Researcher: The target is general transcription and DNA repair factor IIH subunit TFB5 from Ostreococcus: MVSAVHGVMITADVPIKQYILHLNDVAPAERKFVVVDLDARRVLVQPDAVDAIHREIEAFQQSTQYVAPLASAKP

The starting binder is: SEEEVEKAVLKAFAQFDPDIARAALKAILFLFKENGGQDGIVPLEVIDLSTRITITVEFVVDVDDDGNLSLRILSVTVTRPDS

Computed backbone of the complex, before any changes:
């Protein structure tokens, strides 16, 4: 019998890990992707969700990060 | 044995945080149980979102006639975003 078991463990800092859990919480049941909450900074997810998680994290970091006021930093 | 599995996981992740190794062990054991506790290959991909490093490890998981678990590393690949 041939079987394959796949998983992706994502490591992130605590706020990002919590955001990933939030994405899973709001997802409909057929789109849940978190398999196991491993620790404060790690979560096991389904492999086919990785690209979507990357996109959501990138968007989240852009919207929440503060580096400098854009008016003073405009080129 | 579980001790041998832990040592193999710690060896695979020796250059990384020990918490990663413990989390990886939990993940491997969970995936093994999800597959019905059968012998097989357990691929685990580890992605660190802060460093963008990806570690891909393939484990061969065997259960002997006594129910003892053994694990061997089949492959380890480390991918960095700038390589």
């Amino acid at each position: 019998m041939v079987s394959a078991v796949h998983g992706v463990m994502i490591t992130a800092d605590v706020p990002i890990k919590q955001y990933i859990l939030h994405l899973n919480d709001v997802a409909p049941a057929e789109r849940k992707f978190v398999v196991v909450d491993l620790d404060a900074r790690r979560v096991l997810v389904q492999p086919d969700a990785v690209d979507a998680i990357h996109r959501e994290i990138e968007a989240f970091q852009q919207s929440t990060q503060y580096v400098a006021p854009l008016a003073s930093a405009k080129p | 044995s579980e001790e041998e599995v832990e040592k193999a996981v710690l060896k695979a992740f020796a250059q990384f945080d020990p918490d990663i190794a413990r989390a990886a062990l939990k993940a491997i054991l969970f995936l093994f149980k999800e597959n019905g506790g059968q012998d097989g290959i357990v691929p685990l991909e580890v992605i660190d979102l802060s460093t963008r490093i990806t570690i891909t490890v393939e484990f061969v998981v065997d259960v002997d006639d006594d129910g003892n678990l053994s694990l061997r590393i089949l492959s380890v690949t480390v991918t960095r975003p700038d390589s």

Modeller: All structures and outcomes here are computed predictions, not measurements.

Researcher: Were the binder to carry F30G/Q38M, how would it fare?

Modeller: Likely worse than the starting design, our reference. In binder helix 2, F30 rests against target V35 and V36, and glycine gives up nearly all that hydrophobic contact. This is the probable cause, since binder position 38 makes no lasting contact either way.

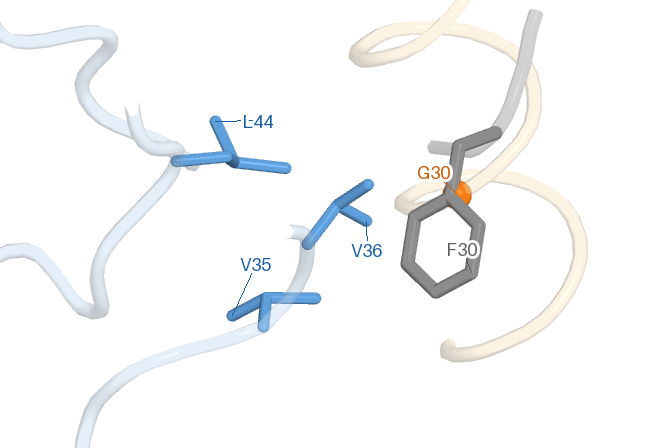
F30G beside target V35, V36 and L44, with the old side chain gray, the new one orange and target residues blue. Throughout, dashed lines are the polar contacts of just the one model drawn; some don't hold up in repeat predictions, and the text doesn't count them.

Researcher: Would I regret ordering D19S/I20W/E45Y/L49V?

Modeller: Probably; predicted binding gets worse. Binder S19 and W20 engage target R42, but position 45 in strand 1 loses its backbone hydrogen bond to target G7, and loop residue 49 trades target I10 for I57. Weaker strand pairing may outweigh the gains.

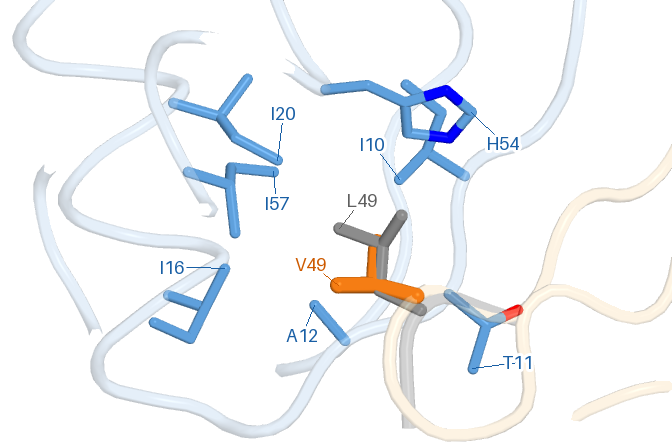
L49V near target I10, T11, A12 and I57.

Researcher: Where does the G40V/S50I variant stand?

Modeller: Ahead in predicted binding, so it becomes the reference. Two previously idle positions now make contact: V40 with target A4 and V5, and I50 with target D13. Binder I41 also gains a backbone hydrogen bond to target S3, suggesting a longer pairing of strands.

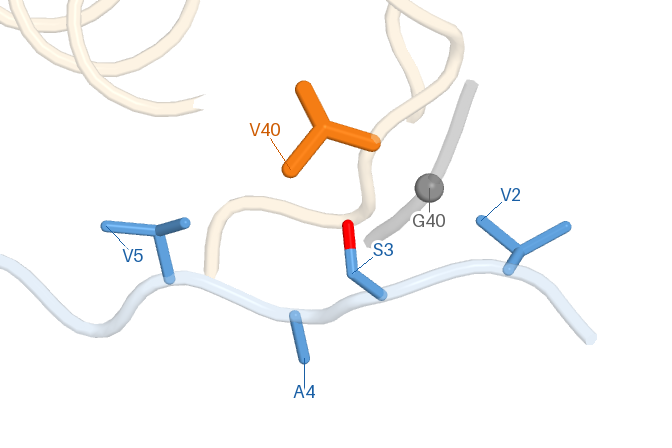
G40V alongside target V2, S3, A4 and V5.

Researcher: Does D19H/A23K damage binding?

Modeller: It does; modelled binding suffers badly. H19 stays peripheral, and K23 forms a salt bridge with target D39. However, the binder loses D17's salt bridge to target R42 and K26's hydrogen bond to target L38. Lysine may be too long where alanine lets the helix sit close.

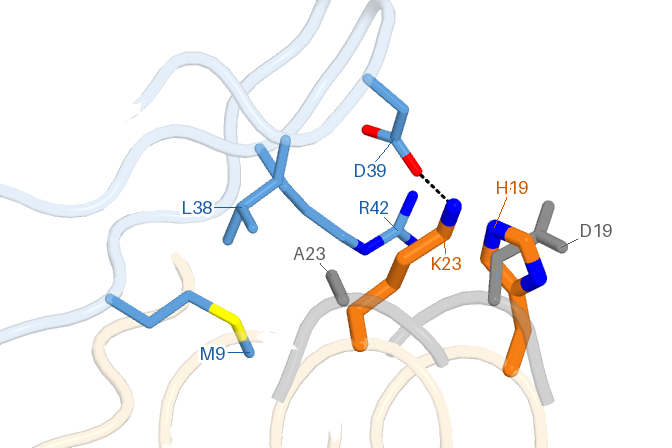
A23K and D19H facing target M9, L38, D39 and R42.

Researcher: How would the binder fare with D39E/L44A/E45L/L49M?

Modeller: Likely far worse than the reference. L45 loses the backbone hydrogen bonds to target G7 and M9, while M49 loses the one to target T11, along with leucine's packing. Strand 1 seems to loosen throughout, though no single change can be blamed.

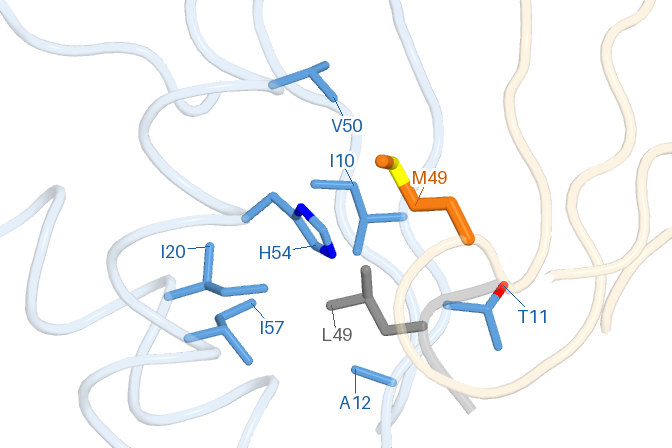
L49M near target I10, T11, A12 and I57.

Researcher: Is A23S/A27M/L31K/P43M something I'd regret ordering?

Modeller: Probably; binding is expected to weaken. S23, K31 and M43 each add a hydrogen bond, but packing is lost between binder 27 and target L38, and between binder N35 and target V5. Enlarging the two helix alanines may disturb a close fit.

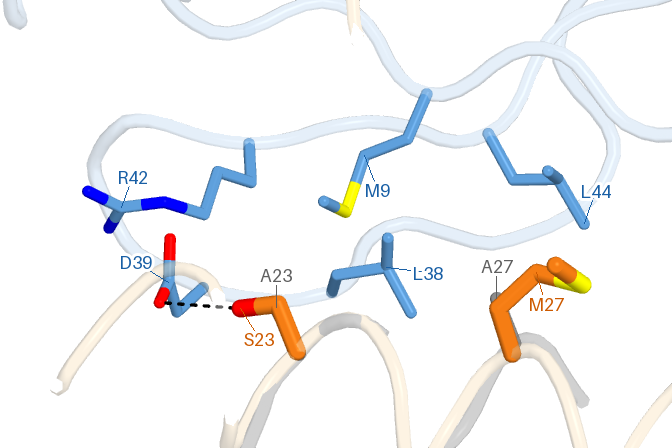
A23S and A27M opposite target M9, L38, D39, R42 and L44.

Researcher: Where does A27Y/V40M/I47A/D48S stand?

Modeller: Far behind the reference in the predictions. No reliable bound arrangement emerges, so I can only infer from the old contacts. Tyrosine may crowd target L38 and L44, while alanine removes most of a side chain that lies against target V8 and V50.

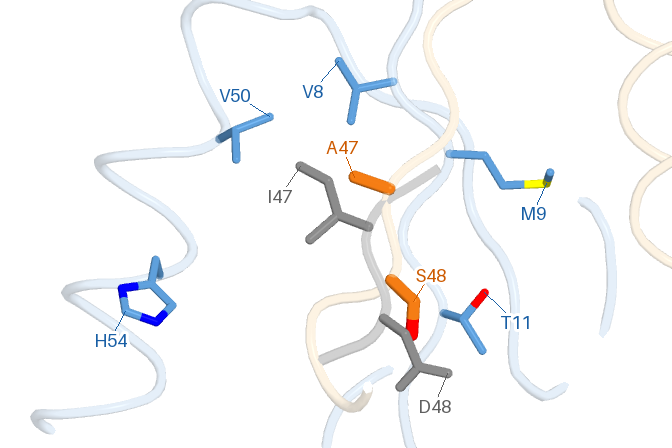
I47A and D48S with target V8, M9, T11 and V50.

Researcher: Assess whether D19E/K26R/P43F/E45R damages binding.

Modeller: It doesn't; predicted binding improves, and this becomes the reference. The longer E19 reaches target R42 for a salt bridge. F43 adds packing against target A4 and a backbone hydrogen bond to target V5, plausibly using the amide hydrogen that proline lacks. R26 and R45 preserve existing contacts. The individual contributions can't be separated.

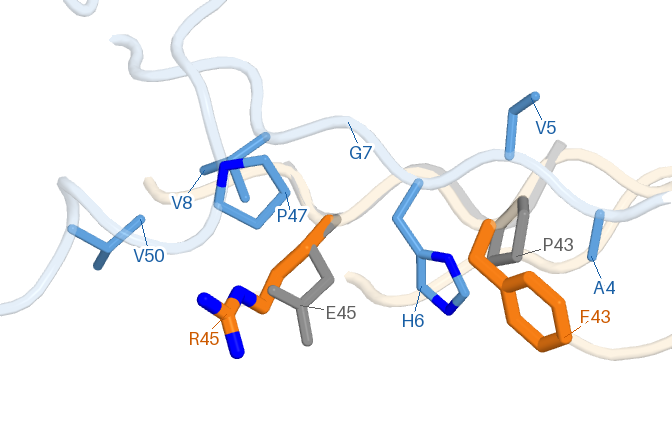
E45R and P43F along target A4 through V8.

Researcher: Were the binder to carry L31R/D39N/I41A/F43M, how would it do?

Modeller: Likely worse than the reference. R31 gains contacts, and A41 and M43 keep their backbone hydrogen bonds. Yet both strand positions lose packing against target A4, and A41 also loses target V2, so side-chain coverage seems to matter alongside pairing.

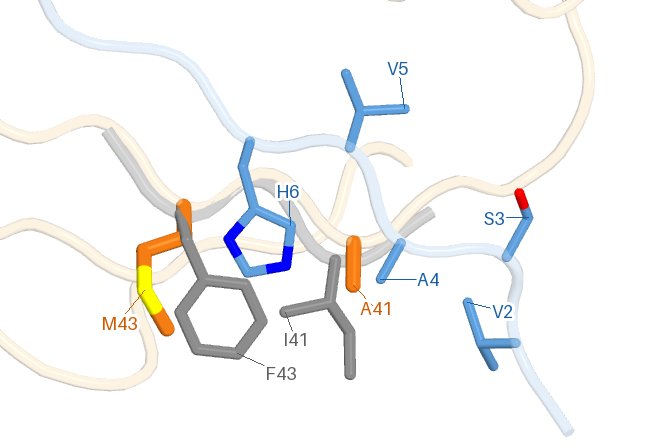
I41A and F43M beside target V2 through H6.

Researcher: Would I regret E19D/R26K/L49F/V76R?

Modeller: Not really; predicted binding is about the same, and the reference stays. F49 reaches further, to target helix residues I53, H54 and I57, while D19 gives up the salt bridge to target R42. The gain and loss may cancel.

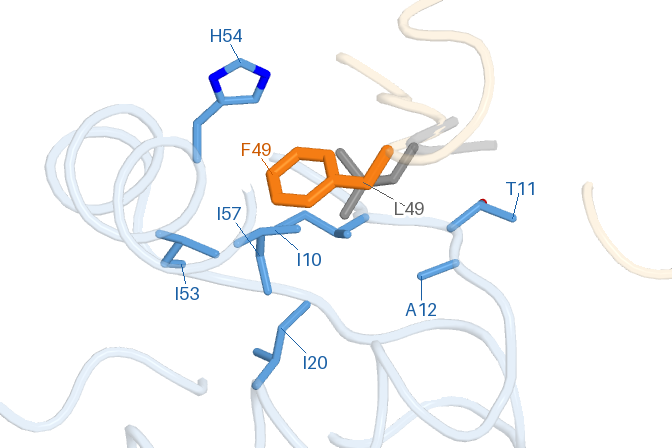
L49F near target I10, A12, I53, H54 and I57.

Researcher: Where does I20Q/L69K land?

Modeller: Behind the reference in predicted binding. Q20 gains a hydrogen bond to target T11, and binder position 69 in strand 3 has no lasting contact, so the interface doesn't explain this. Losing two hydrophobic side chains might unsettle the binder's own fold.

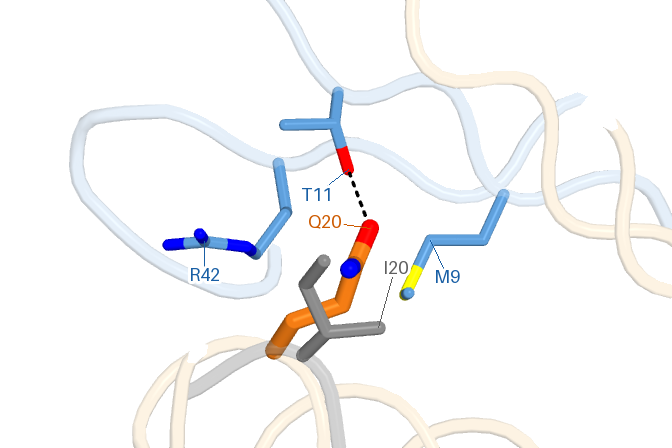
I20Q near target M9, T11 and R42.

Researcher: Does R26W/N35S hurt binding?

Modeller: It does; computed binding suffers. Binder R26 lies against target L38 and hydrogen-bonds to its backbone, whereas tryptophan only grazes it. The shorter S35 loses a hydrogen bond to target S3 and most contact with target V5. Either loss could loosen helix 2.

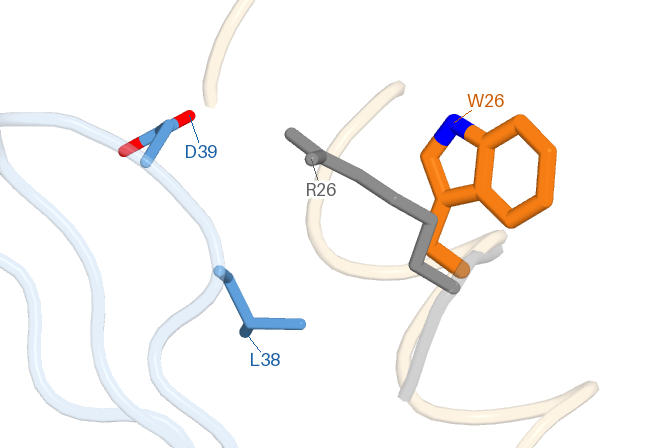
R26W beside target L38 and D39.

Researcher: How would R26Y/F30G fare?

Modeller: Likely far worse than the reference. Tyrosine also fails to hold target L38, and glycine leaves target V35 and V36 without their aromatic partner. The helix appears to lose two neighbouring anchors at once.

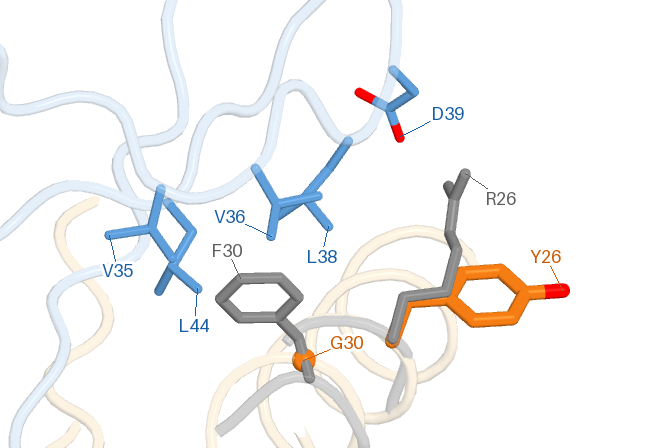
R26Y and F30G opposite target V35, V36 and L38.

Researcher: Would ordering F30Y/L44Y/R45S/I50L be cause for regret?

Modeller: Probably; predicted binding gets much worse. Y30 keeps its contacts and Y44 gains packing against target M9, but S45 loses target V8 and L50 loses target A12. Binder V42 and F43 shed contacts too, so thinner packing along strand 1 may be responsible.

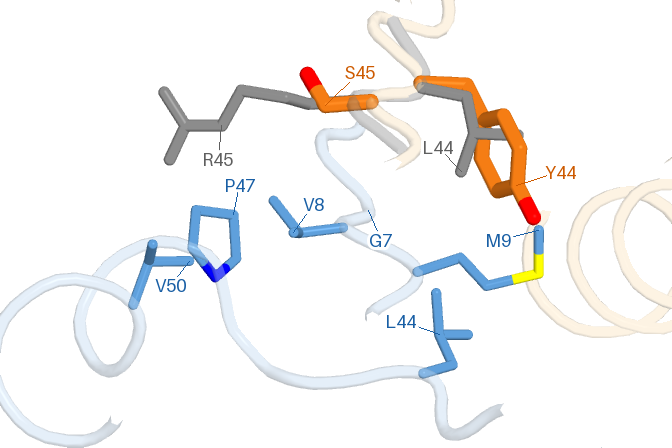
R45S and L44Y near target G7, V8, M9 and L44.

Researcher: Where does the V42H/F43Y/V46G/R52N variant stand?

Modeller: Far behind the reference, as modelled. The backbone at binder 43 pairs with target A4 and H6 instead of V5 and G7, suggesting that the strand slips by one residue there. G46 also loses most contact with target M9.

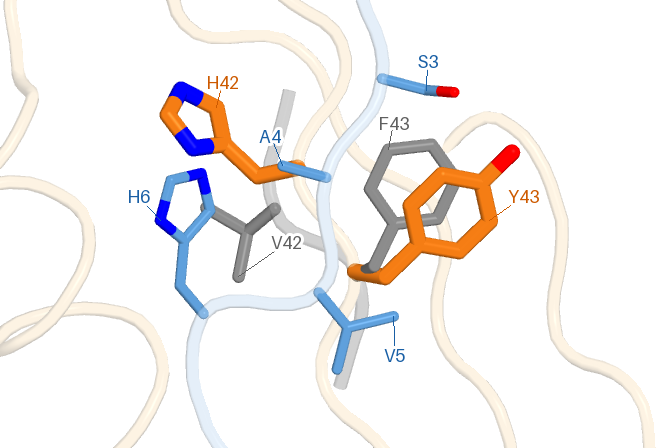
F43Y and V42H alongside target S3 through H6.

Researcher: Assess whether V57A/T79I damages binding.

Modeller: It doesn't; predicted binding improves, making this the reference. These positions, in binder strands 2 and 3, have no lasting target contact before or after, so the contacts don't explain the gain.

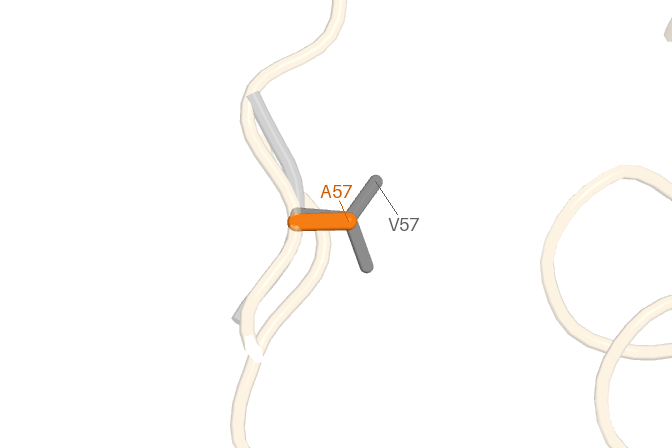
V57A, with no target residue close enough to draw.

Researcher: Which design is best overall?

Modeller: The one carrying D19E/K26R/G40V/P43F/E45R/S50I/V57A/T79I, with a confidently modelled interface and far better predicted binding than the start: SEEEVEKAVLKAFAQFDPEIARAALRAILFLFKENGGQDVIVFLRVIDLITRITITAEFVVDVDDDGNLSLRILSVTVIRPDS

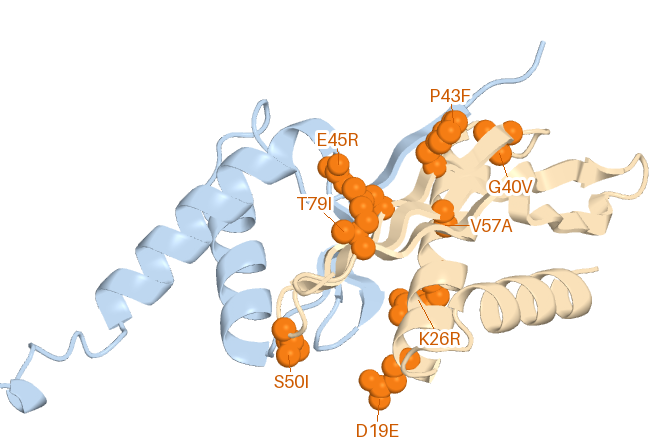
The final complex, with the target pale blue, the binder pale orange and side chains that differ from the start as orange spheres.

Researcher: What does this target want from a binder?

Modeller: The predictions favor a long paired strand, with backbone hydrogen bonds from binder 41, 43, 45, 47 and 49 to the target stretch from S3 to T11. Hydrophobic side chains at binder 40 to 43, 46, 47, 49 and 50 add packing, while a long charged residue at 45 lies against target V8.

They also favor a close-fitting helix: alanines at binder 23 and 27, an aromatic ring at 30 against target V35 and V36, arginine or lysine at 26 for the backbone of target L38, and glutamate at 19 for target R42.

They disfavor enlarging those alanines, placing aromatics at binder 26 or glycine at 30, and trimming the pairing strand's side chains. Extra polar contacts often fail to offset lost packing. Because the changes come in groups, each preference for a single position remains an inference.